The target is the antitoxin VbhA domain-containing protein from Rhizobium sp. NFR07.

Target sequence: MTQERRRAVFETILKKTEERGDKFEDDPGFRASVEEWITGTIEISDLWERYRALCRMRQSAKAVIRSKLK

Starting nanobody, numbered sequentially along the chain: QVQLVESGGGLVQAGGSLRLSCAASGRTSSIFMMGWFRQAQGKEREFVATIFVIDDLTYYTNSVKGRFTISRDDATNTVYLQMNSLKPEDTAIYYCAAMNFATGRSGSSSPPPMYWGQGTQVTVSS

A model of the two together, with the target as the first chain:
Amino acid sequence: MTQERRRAVFETILKKTEERGDKFEDDPGFRASVEEWITGTIEISDLWERYRALCRMRQSAKAVIRSKLK
Amino acid sequence: QVQLVESGGGLVQAGGSLRLSCAASGRTSSIFMMGWFRQAQGKEREFVATIFVIDDLTYYTNSVKGRFTISRDDATNTVYLQMNSLKPEDTAIYYCAAMNFATGRSGSSSPPPMYWGQGTQVTVSS
């Protein structure tokens, strides 16, 4: 029921992402977090925060590279 | 490529109500999830509520359950947050957010991983 609905939502998102010519996030840790959300181990707020953390790490790495290039 | 504009904030007495709106424009077909975060002075931005675009499935942080309702109008690409029984601790800047879980395409500047509005102030007086 809830797990089935969560998986259907995820599969729809994947399909629509592919149809746009985009690539869905493929970080293994984040993909594992999506499965945890589907199974009810974490809530959607945890999934938002995990994606925010991943994006912050990517942005911080870019800032370090830019400061070394000055 | 997505712009989010919040409105509906203001000053209200405790026990009162406000309705926030977040209008999305641009390439909105890439949005799969929209939500609200808030940031009180001196605190980190925190999750409030989210809605999935494809089936209107909703989630709330515990402190707002039963008081806040998130909803969506597909025809206008607008998400609403109905805030009832407001308390002084609800005082914050409220930010609309949108995400499509896509990492973007190679060869471009780093696209933003999430889209954020500029925020709307909500102040609840005792």

All structures here are computed, and every effect on binding is inferred from those models rather than measured.

What happens when the binder's Met33, in CDR1, changes to Leu? The substitution is predicted to be advantageous, and it becomes the baseline. Both side chains rest against the target's Ile44 and Trp48, so the branched, less flexible leucine may simply fit this hydrophobic surface better. Elsewhere, the binder's Trp116 reaches the target's Arg52, and the binder's Tyr59 exchanges a hydrogen bond to the target's Arg6 for contact with its Glu43.

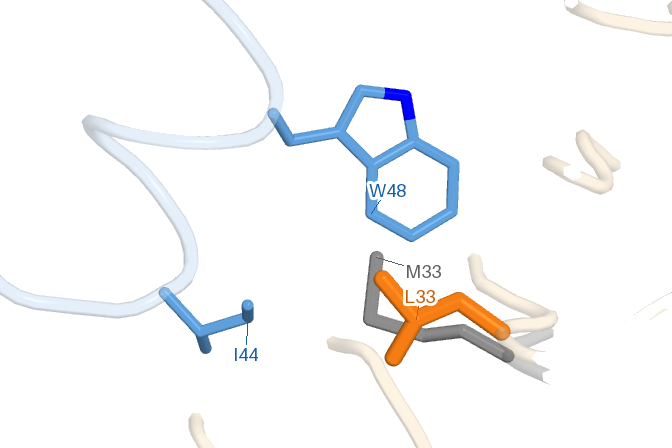
Met33 to Leu beside Ile44 and Trp48, with the old side chain gray, the new one orange and target residues blue. Only one of the repeated predictions is pictured each time, with dashes for its possible hydrogen bonds; the text follows the consensus of the predictions, so the two can differ.

How does the binder fare with Ala102 to Pro in CDR3? This is predicted to be harmful, and the baseline stays. Alanine lies against the target's Asp22, whereas the proline variant cannot be placed on the target with confidence. The neighbouring binder residues, 101 and 103, form backbone hydrogen bonds with the target's Glu25 and Lys23, and proline's ring may disturb the shape this pairing needs.

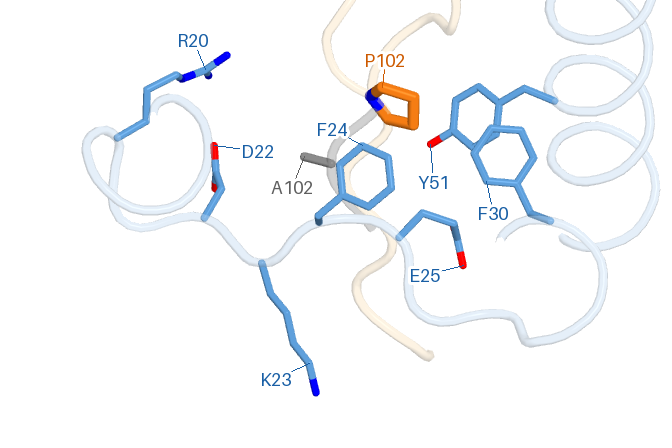
Ala102 to Pro, with target residues including Asp22, Lys23, Phe24 and Glu25.

What comes of pairing Phe32 to Tyr in CDR1 with Ala98 to Val in CDR3? The pair is predicted to be tolerated, without improving on the baseline. Tyrosine keeps the ring's contacts with the target's Ile13 and Lys16 and adds hydrogen bonds to its Arg20 and the backbone of its Thr17. Binder residue 98 only grazes the target's Trp48 in either form. The binder's Asp55 loses its salt bridge to the target's Arg5, which may offset the new bonds.

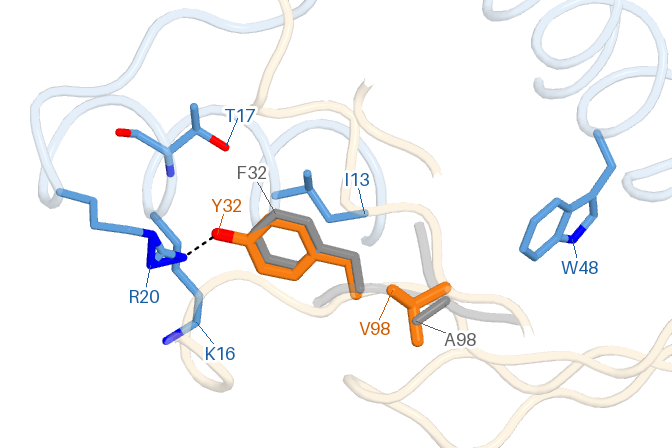
Phe32 to Tyr and Ala98 to Val, with the target's Ile13, Lys16, Thr17, Arg20 and Trp48.

Does Arg105 to Lys, in the binder's CDR3, make a difference? It is predicted to be harmless but no real gain, so it is not kept. In the baseline the arginine has no consistent partner, while lysine lies against the target's Lys23. The positive charge is preserved, and the added contact appears to count for little.

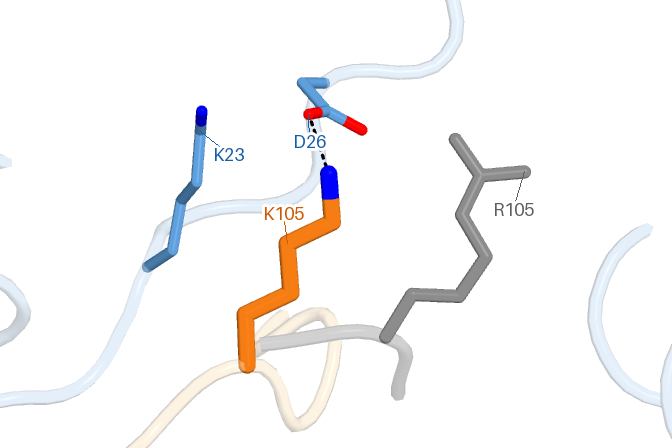
Arg105 to Lys near the target's Lys23 and Asp26, with the old binder laid onto the new pose.

What if Phe32 to Tyr is combined with Pro113 to Tyr in CDR3? Together they are predicted to be tolerated, leaving the baseline in place. The binder's Tyr32 again touches the target's Ile13 and Lys16 and hydrogen bonds to its Arg20. Binder Pro113 sits against the target's Tyr51 and Cys55, which the larger tyrosine only brushes. A gain and a loss may cancel, or neither may matter much.

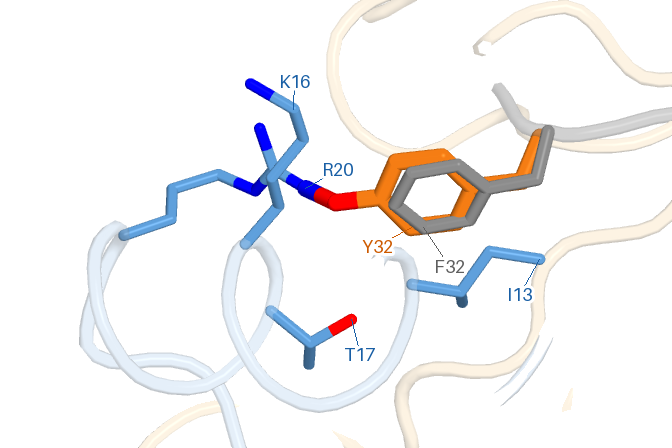
Phe32 to Tyr, with the target's Ile13, Lys16, Thr17 and Arg20.

How do Gly35 to His in CDR1 and Tyr59 to Lys in CDR2 work out? The combination is predicted to be severely damaging and is dropped. In the baseline, binder Gly35 lies just within reach of the target's Trp48, and binder Tyr59 covers its Glu43, Ile44 and Ser45. The variant has no reliable binding position. Histidine could crowd the space beside the tryptophan, and lysine gives up a flat aromatic surface, but their effects cannot be separated.

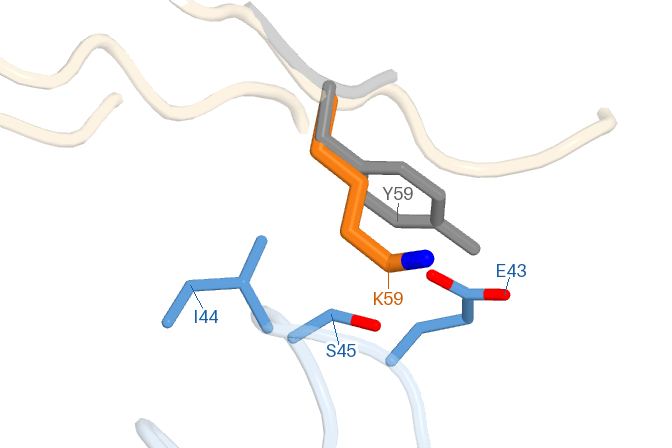
Tyr59 to Lys near the target's Glu43, Ile44 and Ser45, with the variant laid onto the earlier design's pose.

What follows from Phe101 to Leu and Thr103 to Arg, both in CDR3? This pair is predicted to be highly advantageous and forms the new baseline. Leucine retains phenylalanine's contacts with the target's Phe24, Phe30 and Tyr51 and adds its Phe10 and Glu25, perhaps because a branched side chain settles more easily among these rings. Arginine lies along the target's Lys23, Phe24 and Glu25 and forms a salt bridge with its Asp26, although it also nears the like charge of its Arg58. Both backbone pairings, with the target's Glu25 and Lys23, survive. Neither substitution is tested alone, so they share the credit.

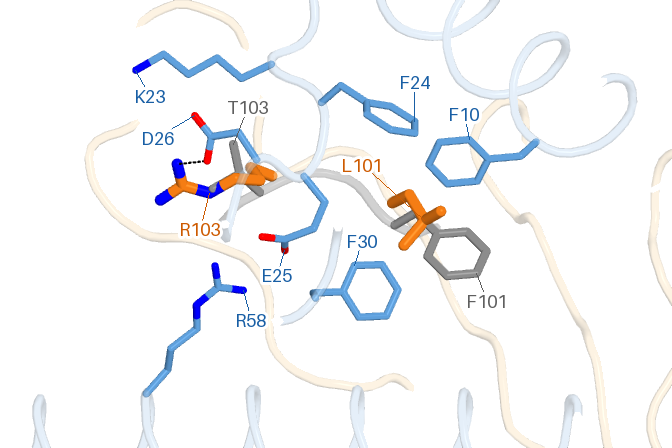
Phe101 to Leu and Thr103 to Arg, with the target's Phe10, Lys23, Phe24, Glu25, Asp26, Phe30 and Arg58.

What is the effect of Tyr59 to Gly in the binder's CDR2? The prediction is that it is harmful, and tyrosine stays. The ring lies over the target's Glu43 and Ile44, while glycine makes only faint contact with that isoleucine. As the sole substitution in this round, it suggests that covering this part of the target matters, though glycine may also loosen the binder's backbone.

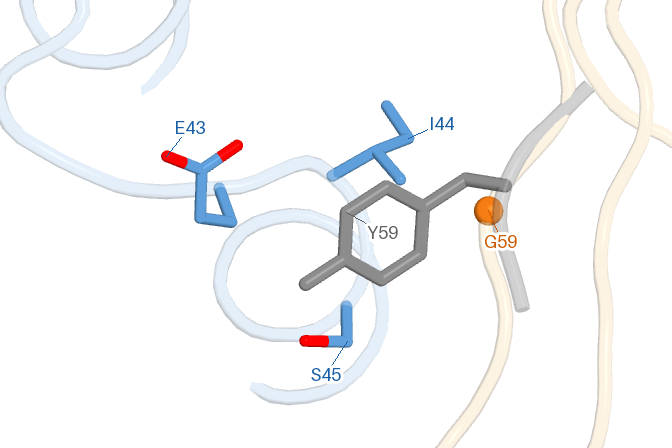
Tyr59 to Gly, with the target's Glu43, Ile44 and Ser45.

Where does Met34 to Val, in CDR1, leave the binder? It is predicted to be helpful and joins the baseline. Both residues scarcely reach the target's Trp48, so the contacts do not explain the gain. This position usually faces a nanobody's core, and valine might act by adjusting how CDR1 sits.

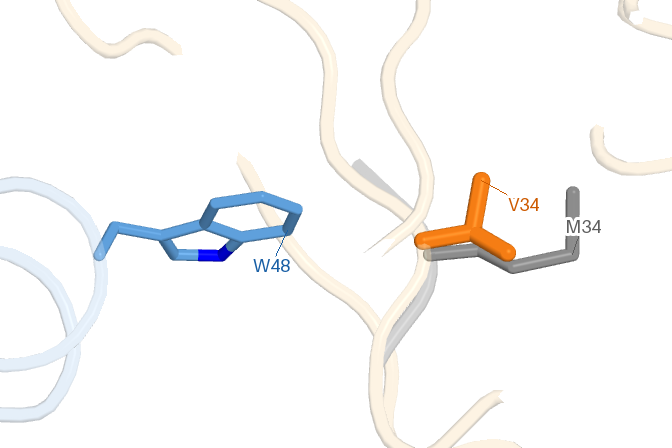
Met34 to Val, with the target's Trp48.

What about Phe32 to Asn in CDR1 together with Asn100 to Val in CDR3? The two are predicted to be advantageous, and both are carried forward. The binder's Phe32 by now touches the target's Val9, Phe10, Ile13 and Trp37, of which asparagine keeps only Ile13. Binder residue 100 hydrogen bonds through its backbone to the target's Tyr51 before and after. Elsewhere, the binder's Phe47 gains contact with the target's Ile44. The reason for the improvement is unclear, though the binder's Phe52 covers the patch that Phe32 leaves, which may make that ring dispensable.

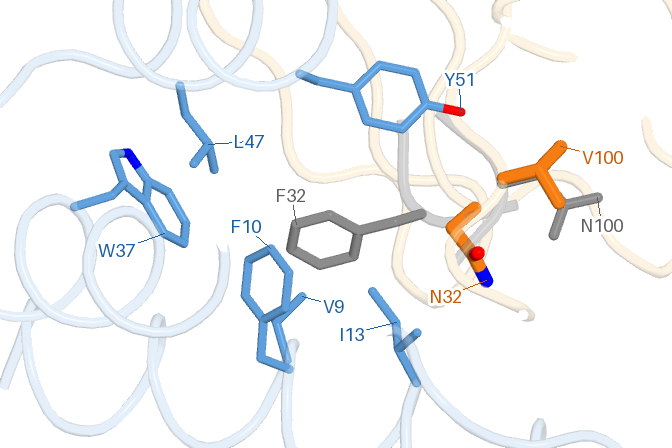
Phe32 to Asn and Asn100 to Val, with the target's Val9, Phe10, Ile13, Trp37, Leu47 and Tyr51.

How does the design respond to Phe52 to Ile in CDR2 plus Met99 to Ile in CDR3? They are predicted to be very damaging, and neither is adopted. The binder's Phe52 spans the target's Val9, Phe10, Ile13, Trp37 and Ile44, but isoleucine reaches only Val9 and Trp37. Binder residue 99 keeps its contacts with the target's Trp48 and Tyr51. The shrunken coverage at position 52 is the likelier cause, although this round does not isolate it.

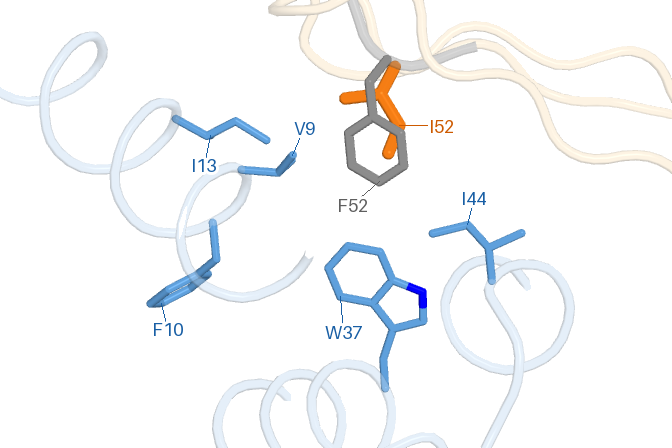
Phe52 to Ile, with the target's Val9, Phe10, Ile13, Trp37 and Ile44.

What does Arg103 to Ile do in the binder's CDR3? The swap is predicted to be harmless, with no advantage over the baseline, so arginine remains. Isoleucine preserves the backbone pairing with the target's Lys23 and still lies against its Lys23 and Glu25. The salt bridge to the target's Asp26 disappears, but so does the close approach to its positive Arg58. These electrostatic effects may balance, and the salt bridge appears unnecessary.

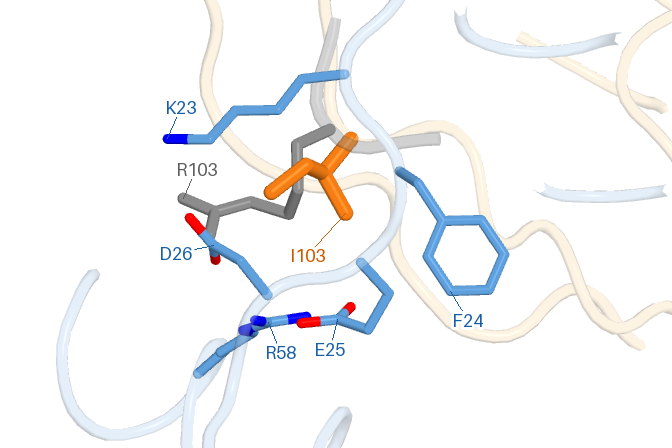
Arg103 to Ile, with the target's Lys23, Phe24, Glu25, Asp26 and Arg58.

How does Gly104 to His, also in CDR3, turn out? Histidine is predicted to be tolerated, about level with the baseline, and is not retained. Glycine makes a backbone hydrogen bond with the target's Lys23, which histidine gives up for a light touch on its Asp22. Meanwhile, the binder's Arg103 gains a salt bridge with the target's Glu25, possibly making up the difference.

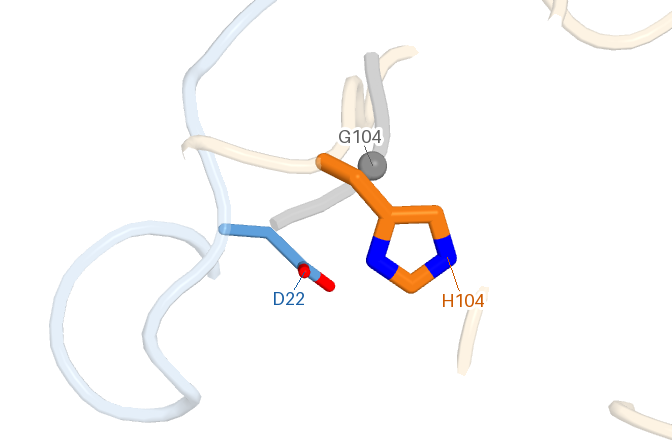
Gly104 to His, with the target's Asp22.

What results from Ser30 to Pro in CDR1 alongside Phe52 to Leu in CDR2? A strongly harmful effect is predicted, and the baseline stands. Binder residue 30 stays on the fringe, skimming the target's Arg20 and, as proline, its Asp22. Leucine at binder position 52 holds only the target's Val9, losing its Phe10, Ile13, Trp37 and Ile44. Hydrophobicity alone seems unable to replace the broad ring, though proline may contribute to the loss.

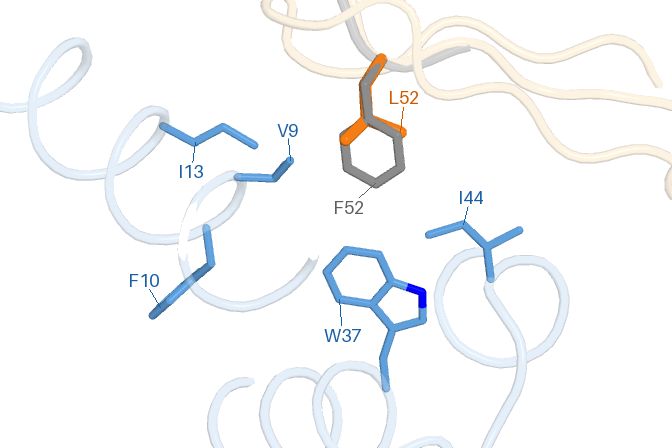
Phe52 to Leu, with the target's Val9, Phe10, Ile13, Trp37 and Ile44.

What happens with Arg105 to Glu and Gly107 to Ala in CDR3? The pair is predicted to be harmless, yet no better, and is set aside. The binder's Arg105 only skirts the target's Arg20, Gly21 and Asp22, and glutamate puts a like charge near that aspartate. Binder Gly107 grazes the target's Lys23, while alanine has no lasting contact. That even a charge reversal passes suggests this stretch contributes little to the interface.

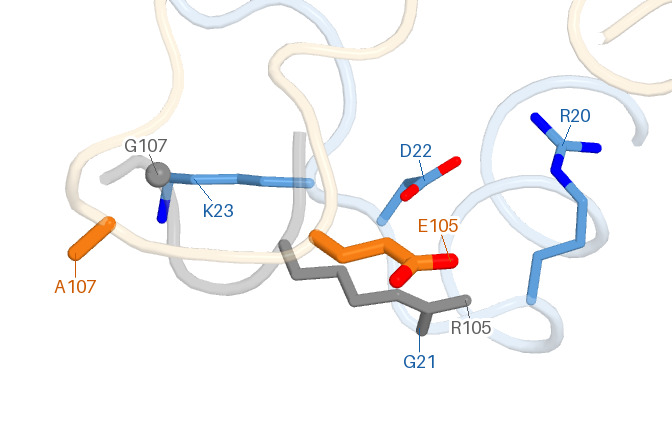
Arg105 to Glu and Gly107 to Ala, with the target's Arg20, Gly21, Asp22 and Lys23.

How do Asp55 to Ser and Tyr59 to Glu, both in CDR2, affect the design? In combination they are predicted to be heavily damaging, so the baseline is unchanged. Serine forfeits aspartate's salt bridge with the target's Arg5. Glutamate still touches the target's Trp37 and Ile44, as tyrosine does, and adds a salt bridge to its Arg6 and a hydrogen bond to its Trp37, but sits near its negative Glu43. The binder's Phe52 and Leu101 both lose the target's Phe10. The new polar bonds seem a poor trade, though either substitution could be responsible.

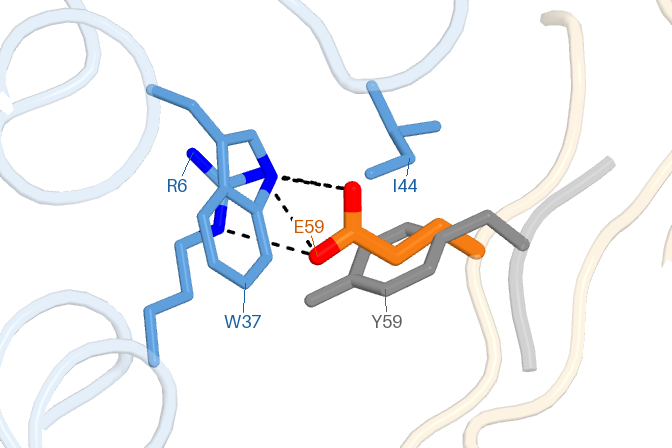
Tyr59 to Glu, with the target's Arg6, Trp37 and Ile44.

What does Phe52 to Ser in the binder's CDR2 bring? It is predicted to be very harmful, and phenylalanine stays. The ring's contacts with the target's Val9, Phe10, Ile13, Trp37 and Ile44 dwindle to a glancing touch on Val9. The binder's Ile54 picks up the target's Val9 and Ile13, apparently without compensating. This substitution stands alone, making it the clearest evidence for the ring's importance, and it agrees with the isoleucine and leucine rounds.

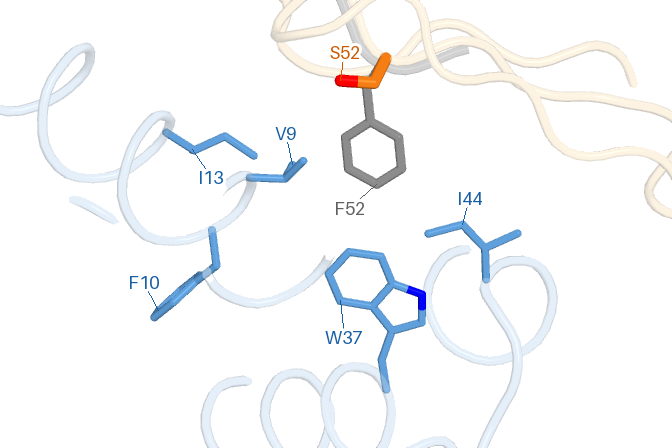
Phe52 to Ser, with the target's Val9, Phe10, Ile13, Trp37 and Ile44.

What is the outcome of Asn32 to Leu in CDR1 with Val100 to Thr in CDR3? These substitutions are predicted to be severely damaging and are left out. Leucine touches the target's Ile13 just as asparagine does. Threonine loses valine's backbone hydrogen bond to the target's Tyr51 and merely brushes its Thr17 and Arg20. The binder's Leu33 also loses the target's Trp48, hinting at a wider shift. Polarity alone is a doubtful explanation, since the binder's original Asn100 keeps that bond.

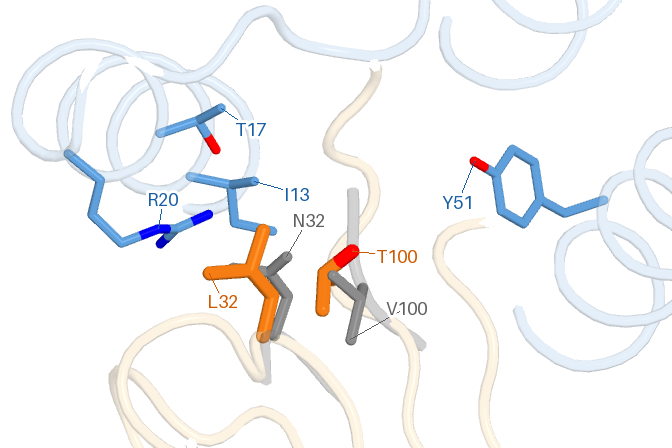
Asn32 to Leu and Val100 to Thr, with the target's Ile13, Thr17, Arg20 and Tyr51.

The best design overall carries Phe32 to Asn, Met33 to Leu, Met34 to Val, Asn100 to Val, Phe101 to Leu and Thr103 to Arg. Together they are predicted to be highly advantageous relative to the starting nanobody, and the interface is modelled with confidence.

Final sequence: QVQLVESGGGLVQAGGSLRLSCAASGRTSSINLVGWFRQAQGKEREFVATIFVIDDLTYYTNSVKGRFTISRDDATNTVYLQMNSLKPEDTAIYYCAAMVLARGRSGSSSPPPMYWGQGTQVTVSS

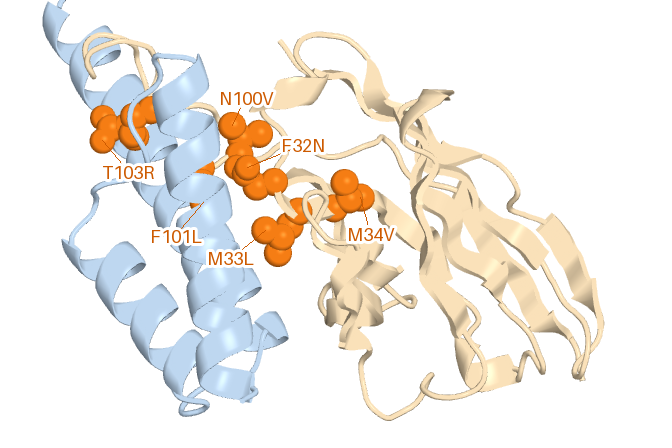
The whole final complex, with the target pale blue, the binder pale orange and side chains that differ from the start as orange spheres.

The predictions favor a binder that covers this target's hydrophobic surfaces closely. They call for a broad aromatic ring at binder position 52, against the target's Val9, Phe10, Ile13, Trp37 and Ile44, with the binder's Tyr59 alongside. The target's Trp48 is surrounded by the binder's Leu33, Phe37, Phe47, Thr50, Met99 and Met114. Leucine is preferred to methionine at binder position 33, as is valine at 34.

In CDR3, the favored arrangement sets Leu101 among the target's Phe10, Phe24, Phe30 and Tyr51, with backbone hydrogen bonds to its Lys23, Glu25 and Tyr51. Binder position 103 accepts arginine or isoleucine, and 105 accepts either charge. The binder's Asn32 and Val100 are supported as a pair.

The predictions argue against smaller side chains at binder position 52, glycine at 59 and proline at 102. Charged residues at 59, histidine at 35, serine at 55 and the Leu32 and Thr100 pairing also warrant caution, though each appears only in combined substitutions. Extra hydrogen bonds or salt bridges are not, by themselves, expected to improve binding.